The target is a DUF7344 domain-containing protein from Halobacteria, possibly a single domain of the full protein.

Target sequence: MNEEFFWRDDQRTREVIRLMTQITQSISTENALEIVANSERRSVLTRLRDSENNVVTLNKLVDHITSENPPPEPAGVGRSEQIVLKLEHTHLPKLADIGLIEYDDRTDTVRYHPDERVEKLHQFVTTELE

The binder is a 64-residue minibinder with three helices, starting as: SARDYVRSLVRELRRKLREALAAGGPGAEEAARERRRRFFRLLGEIAPDSSEIQRLLDRLRRED

Backbone model:
């Protein structure tokens, strides 16, 4: 009788199933490939992986993209602004949509949630083709 | 797209294998074959849940 107020077998079973599903869930092959396909997104992943606490500011992501993807000719004014726009409108939304990051626009910070599949693919590309 | 990226990865592998074979040396052909086998094996292991990617990899592996 008293145990029915706090726990039910069905309720506890559903919680265990939910937790096990969450633990085994991974990003799909297609999503991982799409994320890793872009060189600027690979630069973002590298900077995030190398962070000590999985938190990086937007400005540091811009700096890292710029350093790893130099233009073929000297850049004109506004290149950093163009990279910020791409981060805010394309790259960060794509990364957030699949759960790799959380973006705090109040502080312009990105929190990284590493994914096993994406990191394996990124390291594979680095190891086998560079 | 995902398929387009897979094609680009295989294209890059083929370029690097051609460069290695052109440089030559003892065992260059065997090393290139082993690198090619490892590449397709590892890339296939990353894509266990996509029959489309697996079929694409099988096709690209057979094209030589």
């Amino acid at each position: 009788m008293n145990e029915e107020f706090f726990w039910r077998d069905d309720q506890r079973t559903r919680e265990v199933i939910r937790l096990m599903t969450q633990i085994t869930q991974s990003i799909s092959t297609e999503n991982a490939l799409e994320i890793v396909a872009n060189s600027e997104r690979r630069s973002v992943l590298t900077r995030l992986r190398d962070s000590e606490n999985n938190v990086v500011t937007l400005n540091k992501l811009v700096d890292h993209i710029t350093s790893e993807n130099p233009p073929p000719e000297p850049a004109g004014v506004g290149r950093s602004e163009q990279i910020v726009l791409k981060l805010e409108h394309t790259h960060l939304p794509k990364l957030a949509d699949i759960g790799l990051i959380e973006y705090d626009d109040r502080t312009d910070t990105v929190r990284y949630h590493p994914d096993e599949r994406v990191e394996k693919l990124h390291q594979f590309v680095t190891t086998e083709l560079e | 797209s995902a398929r387009d990226y897979v094609r680009s990865l295989v294209r890059e592998l083929r370029r690097k294998l051609r460069e290695a074979l052109a440089a030559g040396g003892p065992g260059a052909e065997e090393a290139a074959r082993e690198r090619r086998r490892r590449f397709f094996r590892l890339l296939g292991e990353i894509a266990p849940d996509s029959s489309e990617i697996q079929r694409l990899l099988d096709r690209l592996r057979r094209e030589d």

The site on the target is mostly helical. It offers nonpolar side chains, including Leu33, Val36, Leu121, Phe124 and Leu129, alongside polar Thr29 and charged Glu30, Arg117 and Glu128.

All structures and binding outcomes here are computed predictions, not laboratory measurements. Every substitution is made in the binder, and each design is built on and compared with the best so far, called the template.

## Design 1

In the starting binder, Tyr5 rests against target Leu33, Val36 and Ala37 and hydrogen-bonds to target Arg42. Ile46 contacts target Arg117, Lys120, Leu121 and Phe124, while Ser50 meets target Thr29 and Glu30. How would you rate Y5L+I46N+S50Y: helpful, harmful or neutral?

It is predicted to be very harmful. No reliable bound arrangement emerges. Losing nonpolar contact on two helices could explain this, as could crowding at position 50.

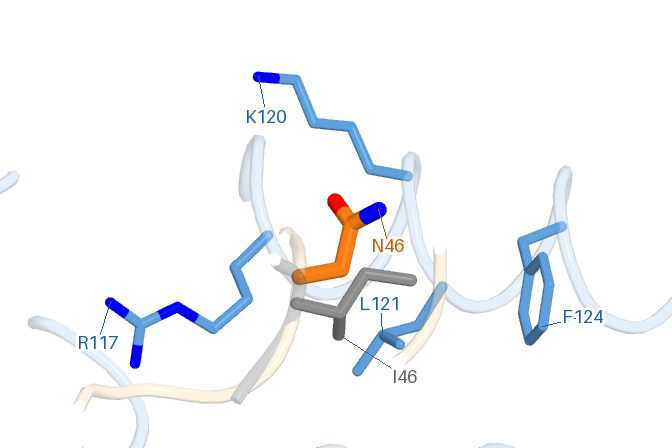
I46N is shown with the old side chain in gray, the new one in orange, and target Arg117, Lys120, Leu121 and Phe124 in blue. Each close-up shows one of several predicted models, with close polar atoms joined by dashes; the text goes by what most predictions agree on, which may be fewer bonds.

## Design 2

On the binder's second helix, Phe39 contacts target Phe124 and Leu129, and Leu43 also meets target Phe124. If F39M+L43V is introduced, is binding predicted to drop?

Yes, sharply. Met39 keeps only target Phe124, and Val43 has no lasting partner. The binder shifts, and its Tyr5 loses target Val36 and Arg42 while gaining target Glu34. The slimmer side chains probably support the original fit less well.

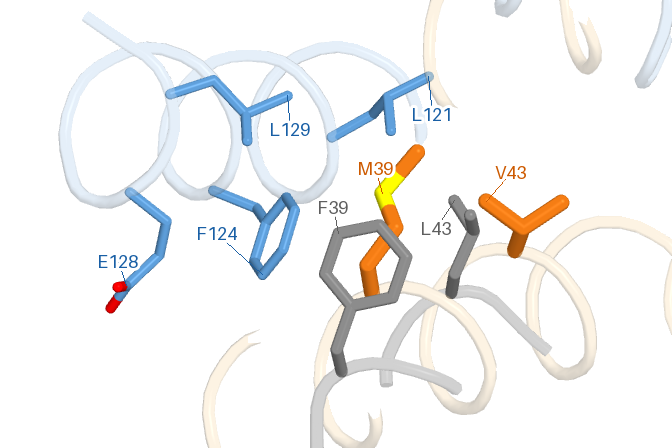
F39M+L43V is shown with target Leu121, Phe124, Glu128 and Leu129.

## Design 3

Binder Lys16 touches target Leu129 and hydrogen-bonds to its backbone, and binder Leu42 lies against target Phe124. What effect does K16L+L42F have on affinity?

Predicted affinity increases, and this becomes the template. Leu16 still touches target Leu129, without the hydrogen bond, while Phe42 reaches target Lys120, Leu121 and Phe124. Binder Ile46 gains a backbone hydrogen bond to target Thr29, though some contacts disappear, including the bond from Tyr5 to target Arg42. The aromatic ring may cover the nonpolar patch more fully, but neither substitution is tested alone.

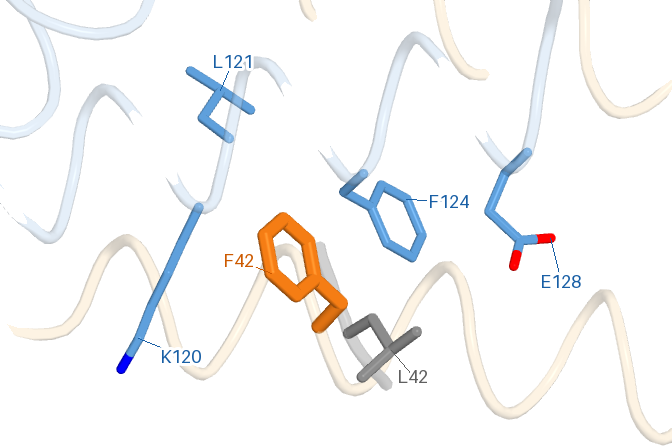
L42F is shown with target Lys120, Leu121, Phe124 and Glu128.

## Design 4

Leu9, on the binder's first helix, contacts target Leu129. Ser50, in the loop after the second helix, touches target Thr29 and hydrogen-bonds to target Glu30. After L9S+S50K, does binding go down?

Yes, predicted binding falls steeply, and the binder cannot be placed with confidence. Serine probably gives up nonpolar contact, and lysine, despite a charge that complements target Glu30, may be too long for the loop position.

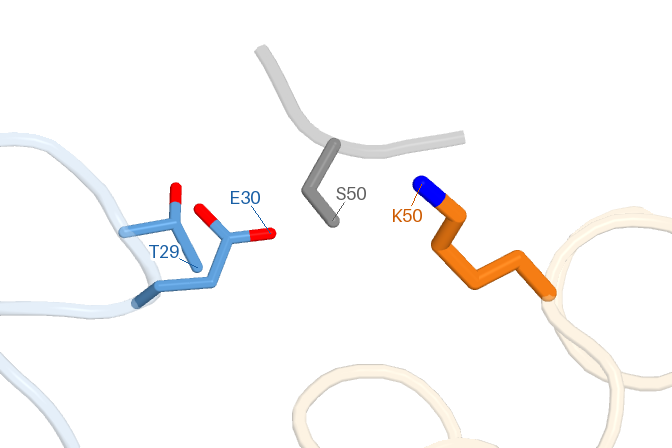
S50K is overlaid on the template's pose beside target Thr29 and Glu30.

## Design 5

Binder Glu12 lies against target Leu129, and Pro48 grazes target Thr29 and Arg117. Binder Asp49 hydrogen-bonds to target Thr29 and forms a salt bridge with target Arg117, though it sits near the like-charged target Glu30. Does E12S+P48G+D49V leave binding intact?

No, modelled binding is severely impaired, with no dependable complex. Valine cannot make aspartate's polar contacts, and glycine may loosen the loop.

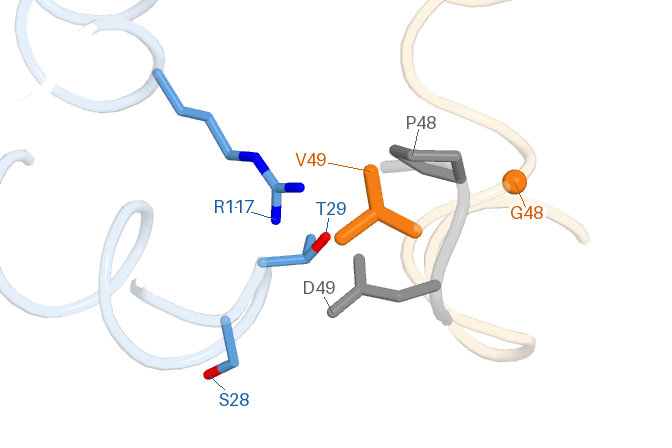
P48G+D49V is overlaid on the template's pose with target Ser28, Thr29 and Arg117.

## Design 6

Binder Tyr5 covers target Leu33, Val36 and Ala37, and binder Ser50 engages target Thr29 and Glu30. Does Y5L+S50K help, hurt or make no difference?

It is predicted to hurt badly, leaving the binder's position uncertain. Leucine may cover less surface than the ring, or lysine may disrupt the loop. Both substitutions have appeared in earlier poor designs, but neither on its own.

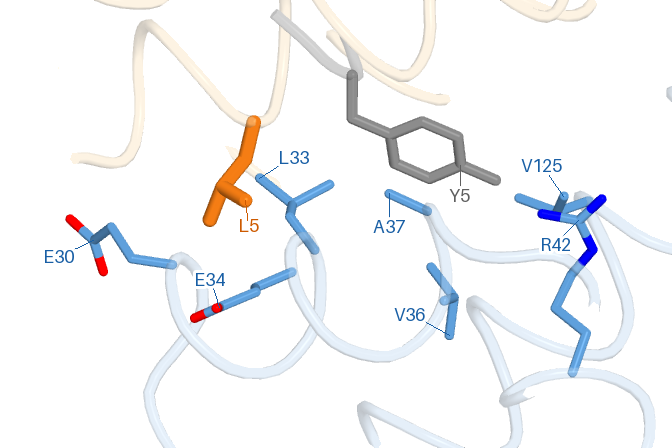
Y5L is shown with target residues including Leu33, Val36, Ala37 and Arg42.

## Design 7

Binder Arg35 holds target Glu128 through a salt bridge and a hydrogen bond to its backbone. Binder Asp49 pairs with target Thr29 and Arg117. Assuming R35K+D49L is introduced, is binding expected to drop?

Yes, a large drop is predicted, and no convincing pose remains. Lysine keeps the charge but has less hydrogen-bonding reach than arginine, while leucine removes the loop's salt-bridging group. Either could be responsible.

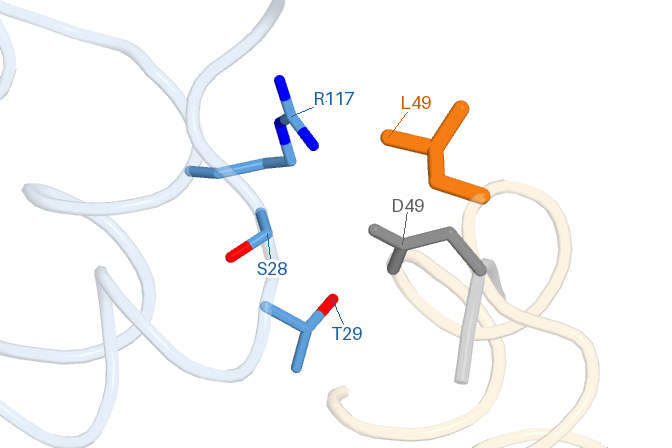
D49L is shown with target Ser28, Thr29 and Arg117.

## Design 8

Binder Leu9 nestles against target Leu129. How does L9K affect affinity?

Predicted affinity decreases greatly, and no trustworthy arrangement is found. Since this is the only substitution, the loss traces to position 9. The likely cause is the cost of burying a charge against a nonpolar surface.

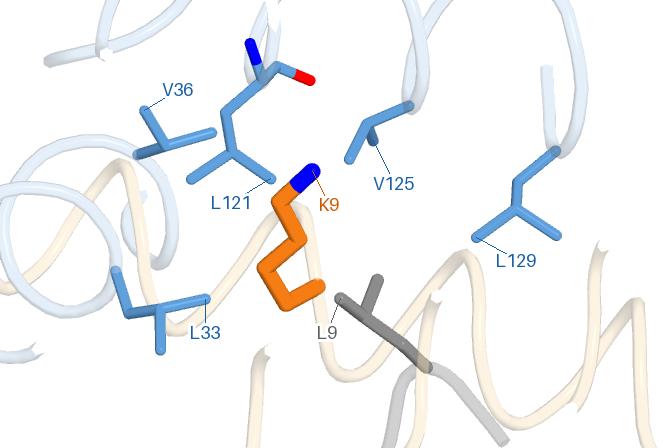
L9K is overlaid on the template's pose with target Leu33, Val36, Leu121, Val125 and Leu129.

## Design 9

Pro48, in the binder's loop, only brushes target Thr29 and Arg117. After P48R, does binding go down?

No, predicted binding goes up, and P48R joins the template. Arg48 sits near target Arg117, a pairing of like charges that does not explain the gain. Elsewhere, binder Ile46 adds a backbone hydrogen bond to target Arg117 and binder Ile53 reaches target Thr29, while binder Asp49 loses its bond to that threonine's backbone. Removing the rigid proline may let the loop settle differently.

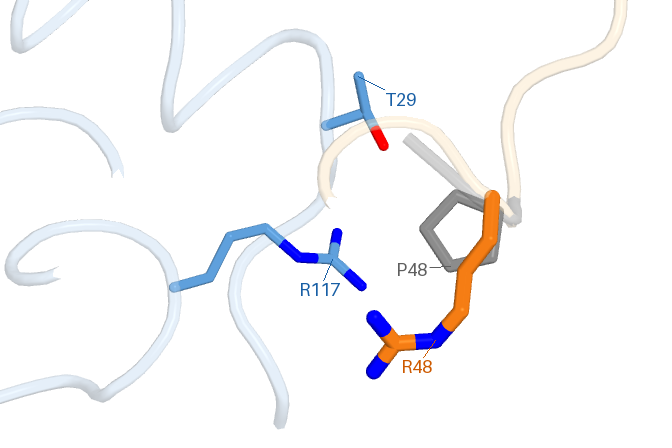
P48R is shown with target Thr29 and Arg117.

## Design 10

Gly44 on the binder's second helix, and Ser51 and Asp58 on its third, make no persistent contact with the target. Does G44S+S51P+D58E leave binding intact?

Yes, predicted binding is essentially untouched, and the template is kept. The new residues also stay clear of the target, which probably explains the tolerance.

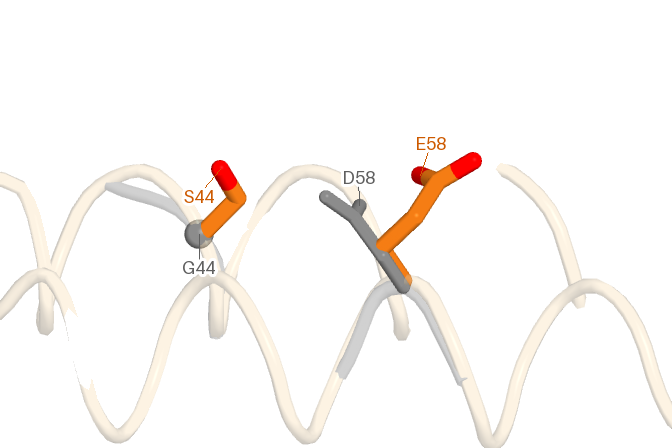
G44S+D58E is shown, with no target residue near enough to draw.

## Design 11

Ala47, ending the binder's second helix, touches target Thr29. Binder Ser50 touches it too and hydrogen-bonds to target Glu30. Is A47P+S50N helpful, harmful or neutral?

It is computed to be very harmful. Neither new residue holds on to the target, and the binder moves. Its first helix gains hydrogen bonds to target Glu34 and Ala37 but gives up contacts with target Leu33 and Val36. Proline may distort the helix end, and asparagine may not fit where serine does.

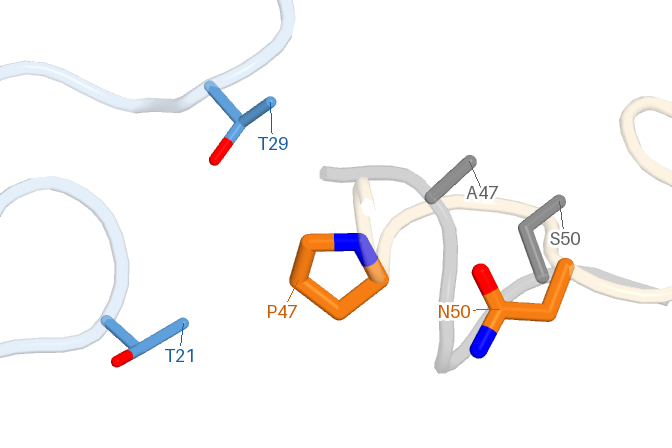
A47P+S50N is shown with target Thr21 and Thr29, the old binder overlaid on the new pose.

## Design 12

Binder Phe39 contacts target Phe124 and Leu129, binder Asp49 bonds with target Thr29 and Arg117, and binder Ile53 rests on target Thr29 and Leu33. Suppose F39W+D49W+I53W is introduced: is binding predicted to drop?

Yes, by a wide margin, with no credible placement of the binder. The bulky tryptophans plausibly overfill the interface, and Trp49 cannot form a salt bridge.

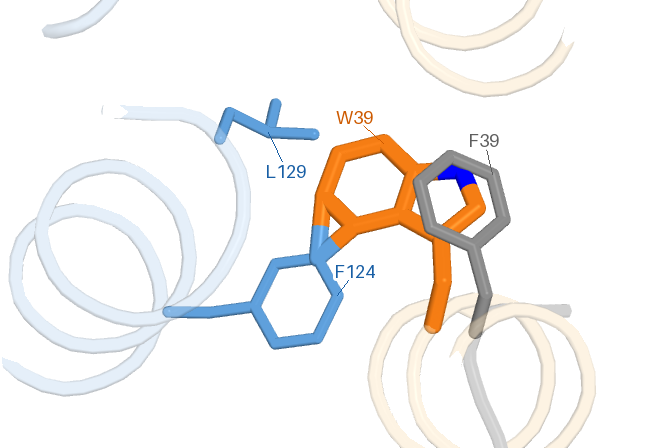
F39W is shown with target Phe124 and Leu129.

## Design 13

Binder Leu13 lightly touches target Leu129. Binder Asp49 and Ile53 share target Thr29 and also meet target Arg117 and Leu33, respectively. What does L13R+D49E+I53L do to affinity?

Predicted affinity decreases sharply, and the complex is too uncertain to read. Arginine brings charge toward a nonpolar patch, while the other substitutions keep their chemistry but alter reach or shape. Any of them might contribute.

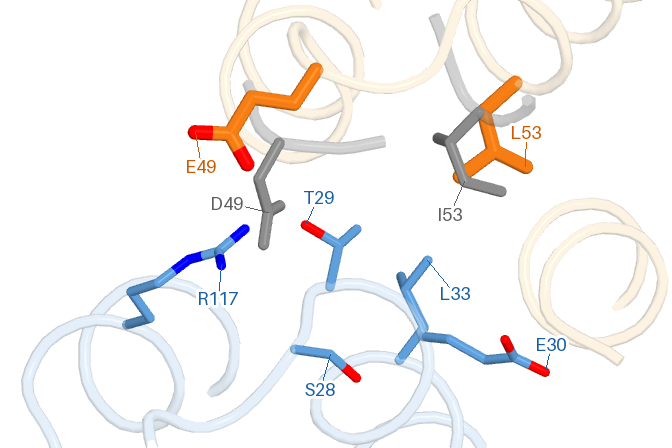
D49E+I53L is shown with target Ser28, Thr29, Glu30, Leu33 and Arg117.

## Design 14

Asp58, on the binder's third helix, has no regular partner on the target. After D58A, does binding go down?

No, it is predicted to stay level, so the substitution is not carried forward. Ala58 has no partner either, and binder Arg48 is no longer close to target Arg117. With both glutamate and alanine tolerated, position 58 seems to matter little.

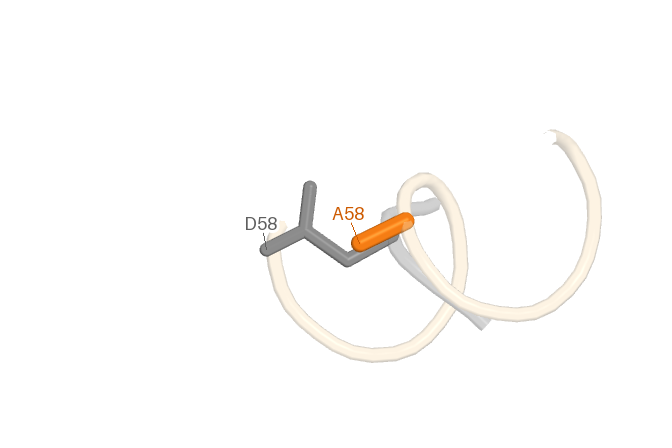
D58A is shown, with no target residue close enough to appear.

## Design 15

Binder Leu16 contacts target Leu129. On the binder's second helix, Ala32 has no stable target contact and Leu43 just grazes target Leu121. Does L16K+A32V+L43M leave binding intact?

Yes, and predicted binding improves, making this the template. The restored Lys16 still meets target Leu129, Val32 stays off the interface, and Met43 brushes target Leu33 and Leu121. Binder Leu13 now settles against target Leu129, while binder Phe39 loses that contact and binder Ala47 leaves target Thr29. Subtle repacking is possible, but the contacts do not clearly explain the gain.

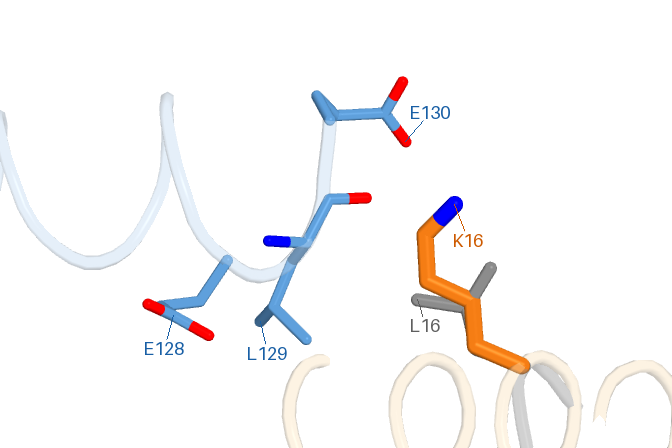
L16K is shown with target Glu128, Leu129 and Glu130.

## Design 16

Ile53, on the binder's third helix, lies against target Thr29 and Leu33. Does I53L help, hurt or change nothing?

It is predicted to hurt. Leu53 keeps target Thr29 but loses target Leu33, and binder Ser50 no longer rests on that threonine. A regained salt bridge between binder Arg35 and target Glu128 does not compensate. Leucine and isoleucine are the same size, so the branching pattern probably matters here.

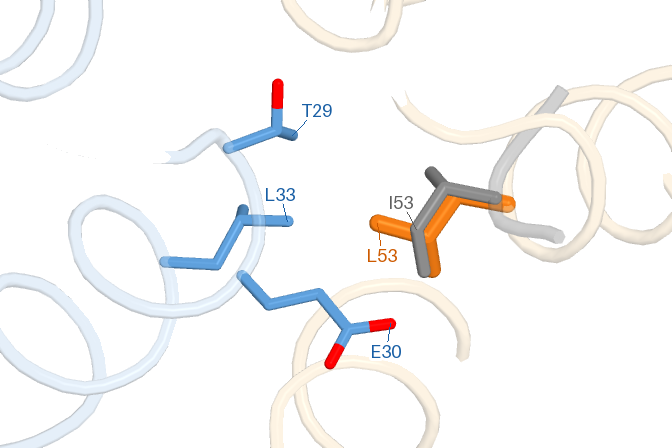
I53L is shown with target Thr29, Glu30 and Leu33.

## Design 17

Glu12, on the binder's first helix, leans on target Leu129. If E12S is introduced, is binding expected to drop?

No, it is predicted to stay about level, and the template stands. Ser12 hardly reaches target Leu129, while binder Lys16 gains contact with target Glu130. This suggests that the loop substitutions drive the loss in design 5, although the template has since changed.

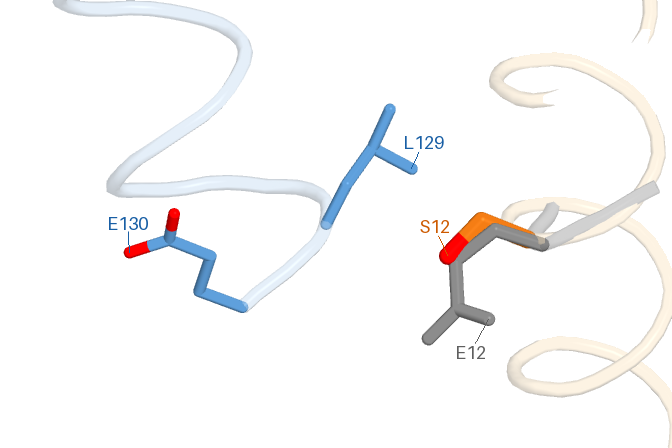
E12S is shown with target Leu129 and Glu130.

## Design 18

Binder Val6 sits against target Leu33, and binder Arg35 hydrogen-bonds to the backbone of target Glu128. How does V6W+R35Y affect affinity?

Predicted affinity decreases greatly, with no well-defined bound position. Tryptophan may be too large for valine's space, and tyrosine may not reproduce arginine's bond. Their effects cannot be separated.

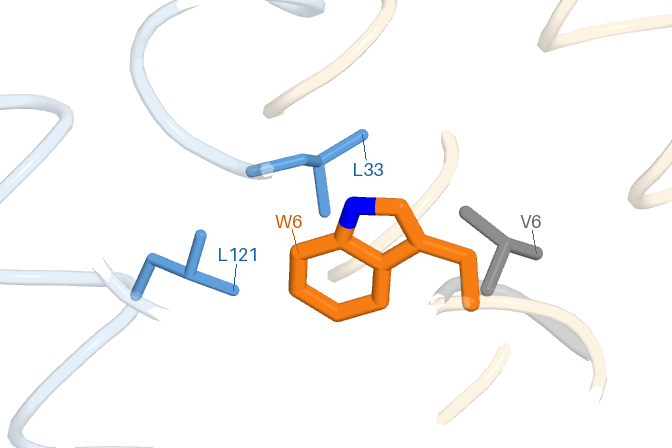
V6W is overlaid on the template's pose with target Leu33 and Leu121.

## What the target wants

The overall best is design 15, which carries A32V+L42F+L43M+P48R relative to the start. It is predicted to bind far better than the starting binder, with a confidently modelled interface.

Final sequence: SARDYVRSLVRELRRKLREALAAGGPGAEEAVRERRRRFFRFMGEIARDSSEIQRLLDRLRRED

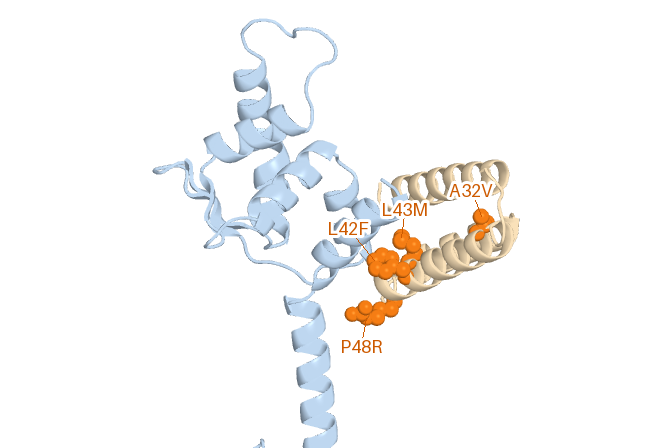
The final complex is shown with the target in pale blue, the binder in pale orange, and side chains that differ from the start as orange spheres.

The predictions favor a closely fitted nonpolar face. On the binder's first helix, Ala2, Tyr5 and Val6 gather around target Leu33, while Leu9 meets target Val125 and Leu129, with binder Leu13 alongside. On the second, aromatic Phe39 and Phe42 cover target Phe124. On the third, isoleucine is preferred to leucine at position 53.

They also favor keeping the polar contacts around that face. In the binder's loop, short Asp49 and Ser50 engage target Thr29, Glu30 and Arg117. Every design replacing either fares far worse, though always alongside other substitutions. Binder Arg35 and Arg38 supply a hydrogen bond and a salt bridge to target Glu128, and arginine does better than proline at binder position 48.

Binder positions 12, 44, 51 and 58 tolerate the changes made in the neutral designs. The clearest thing to avoid is lysine at position 9. Less directly, the predictions argue against tryptophans within the interface, proline at position 47, and trading the rings at positions 5 and 39 for smaller side chains.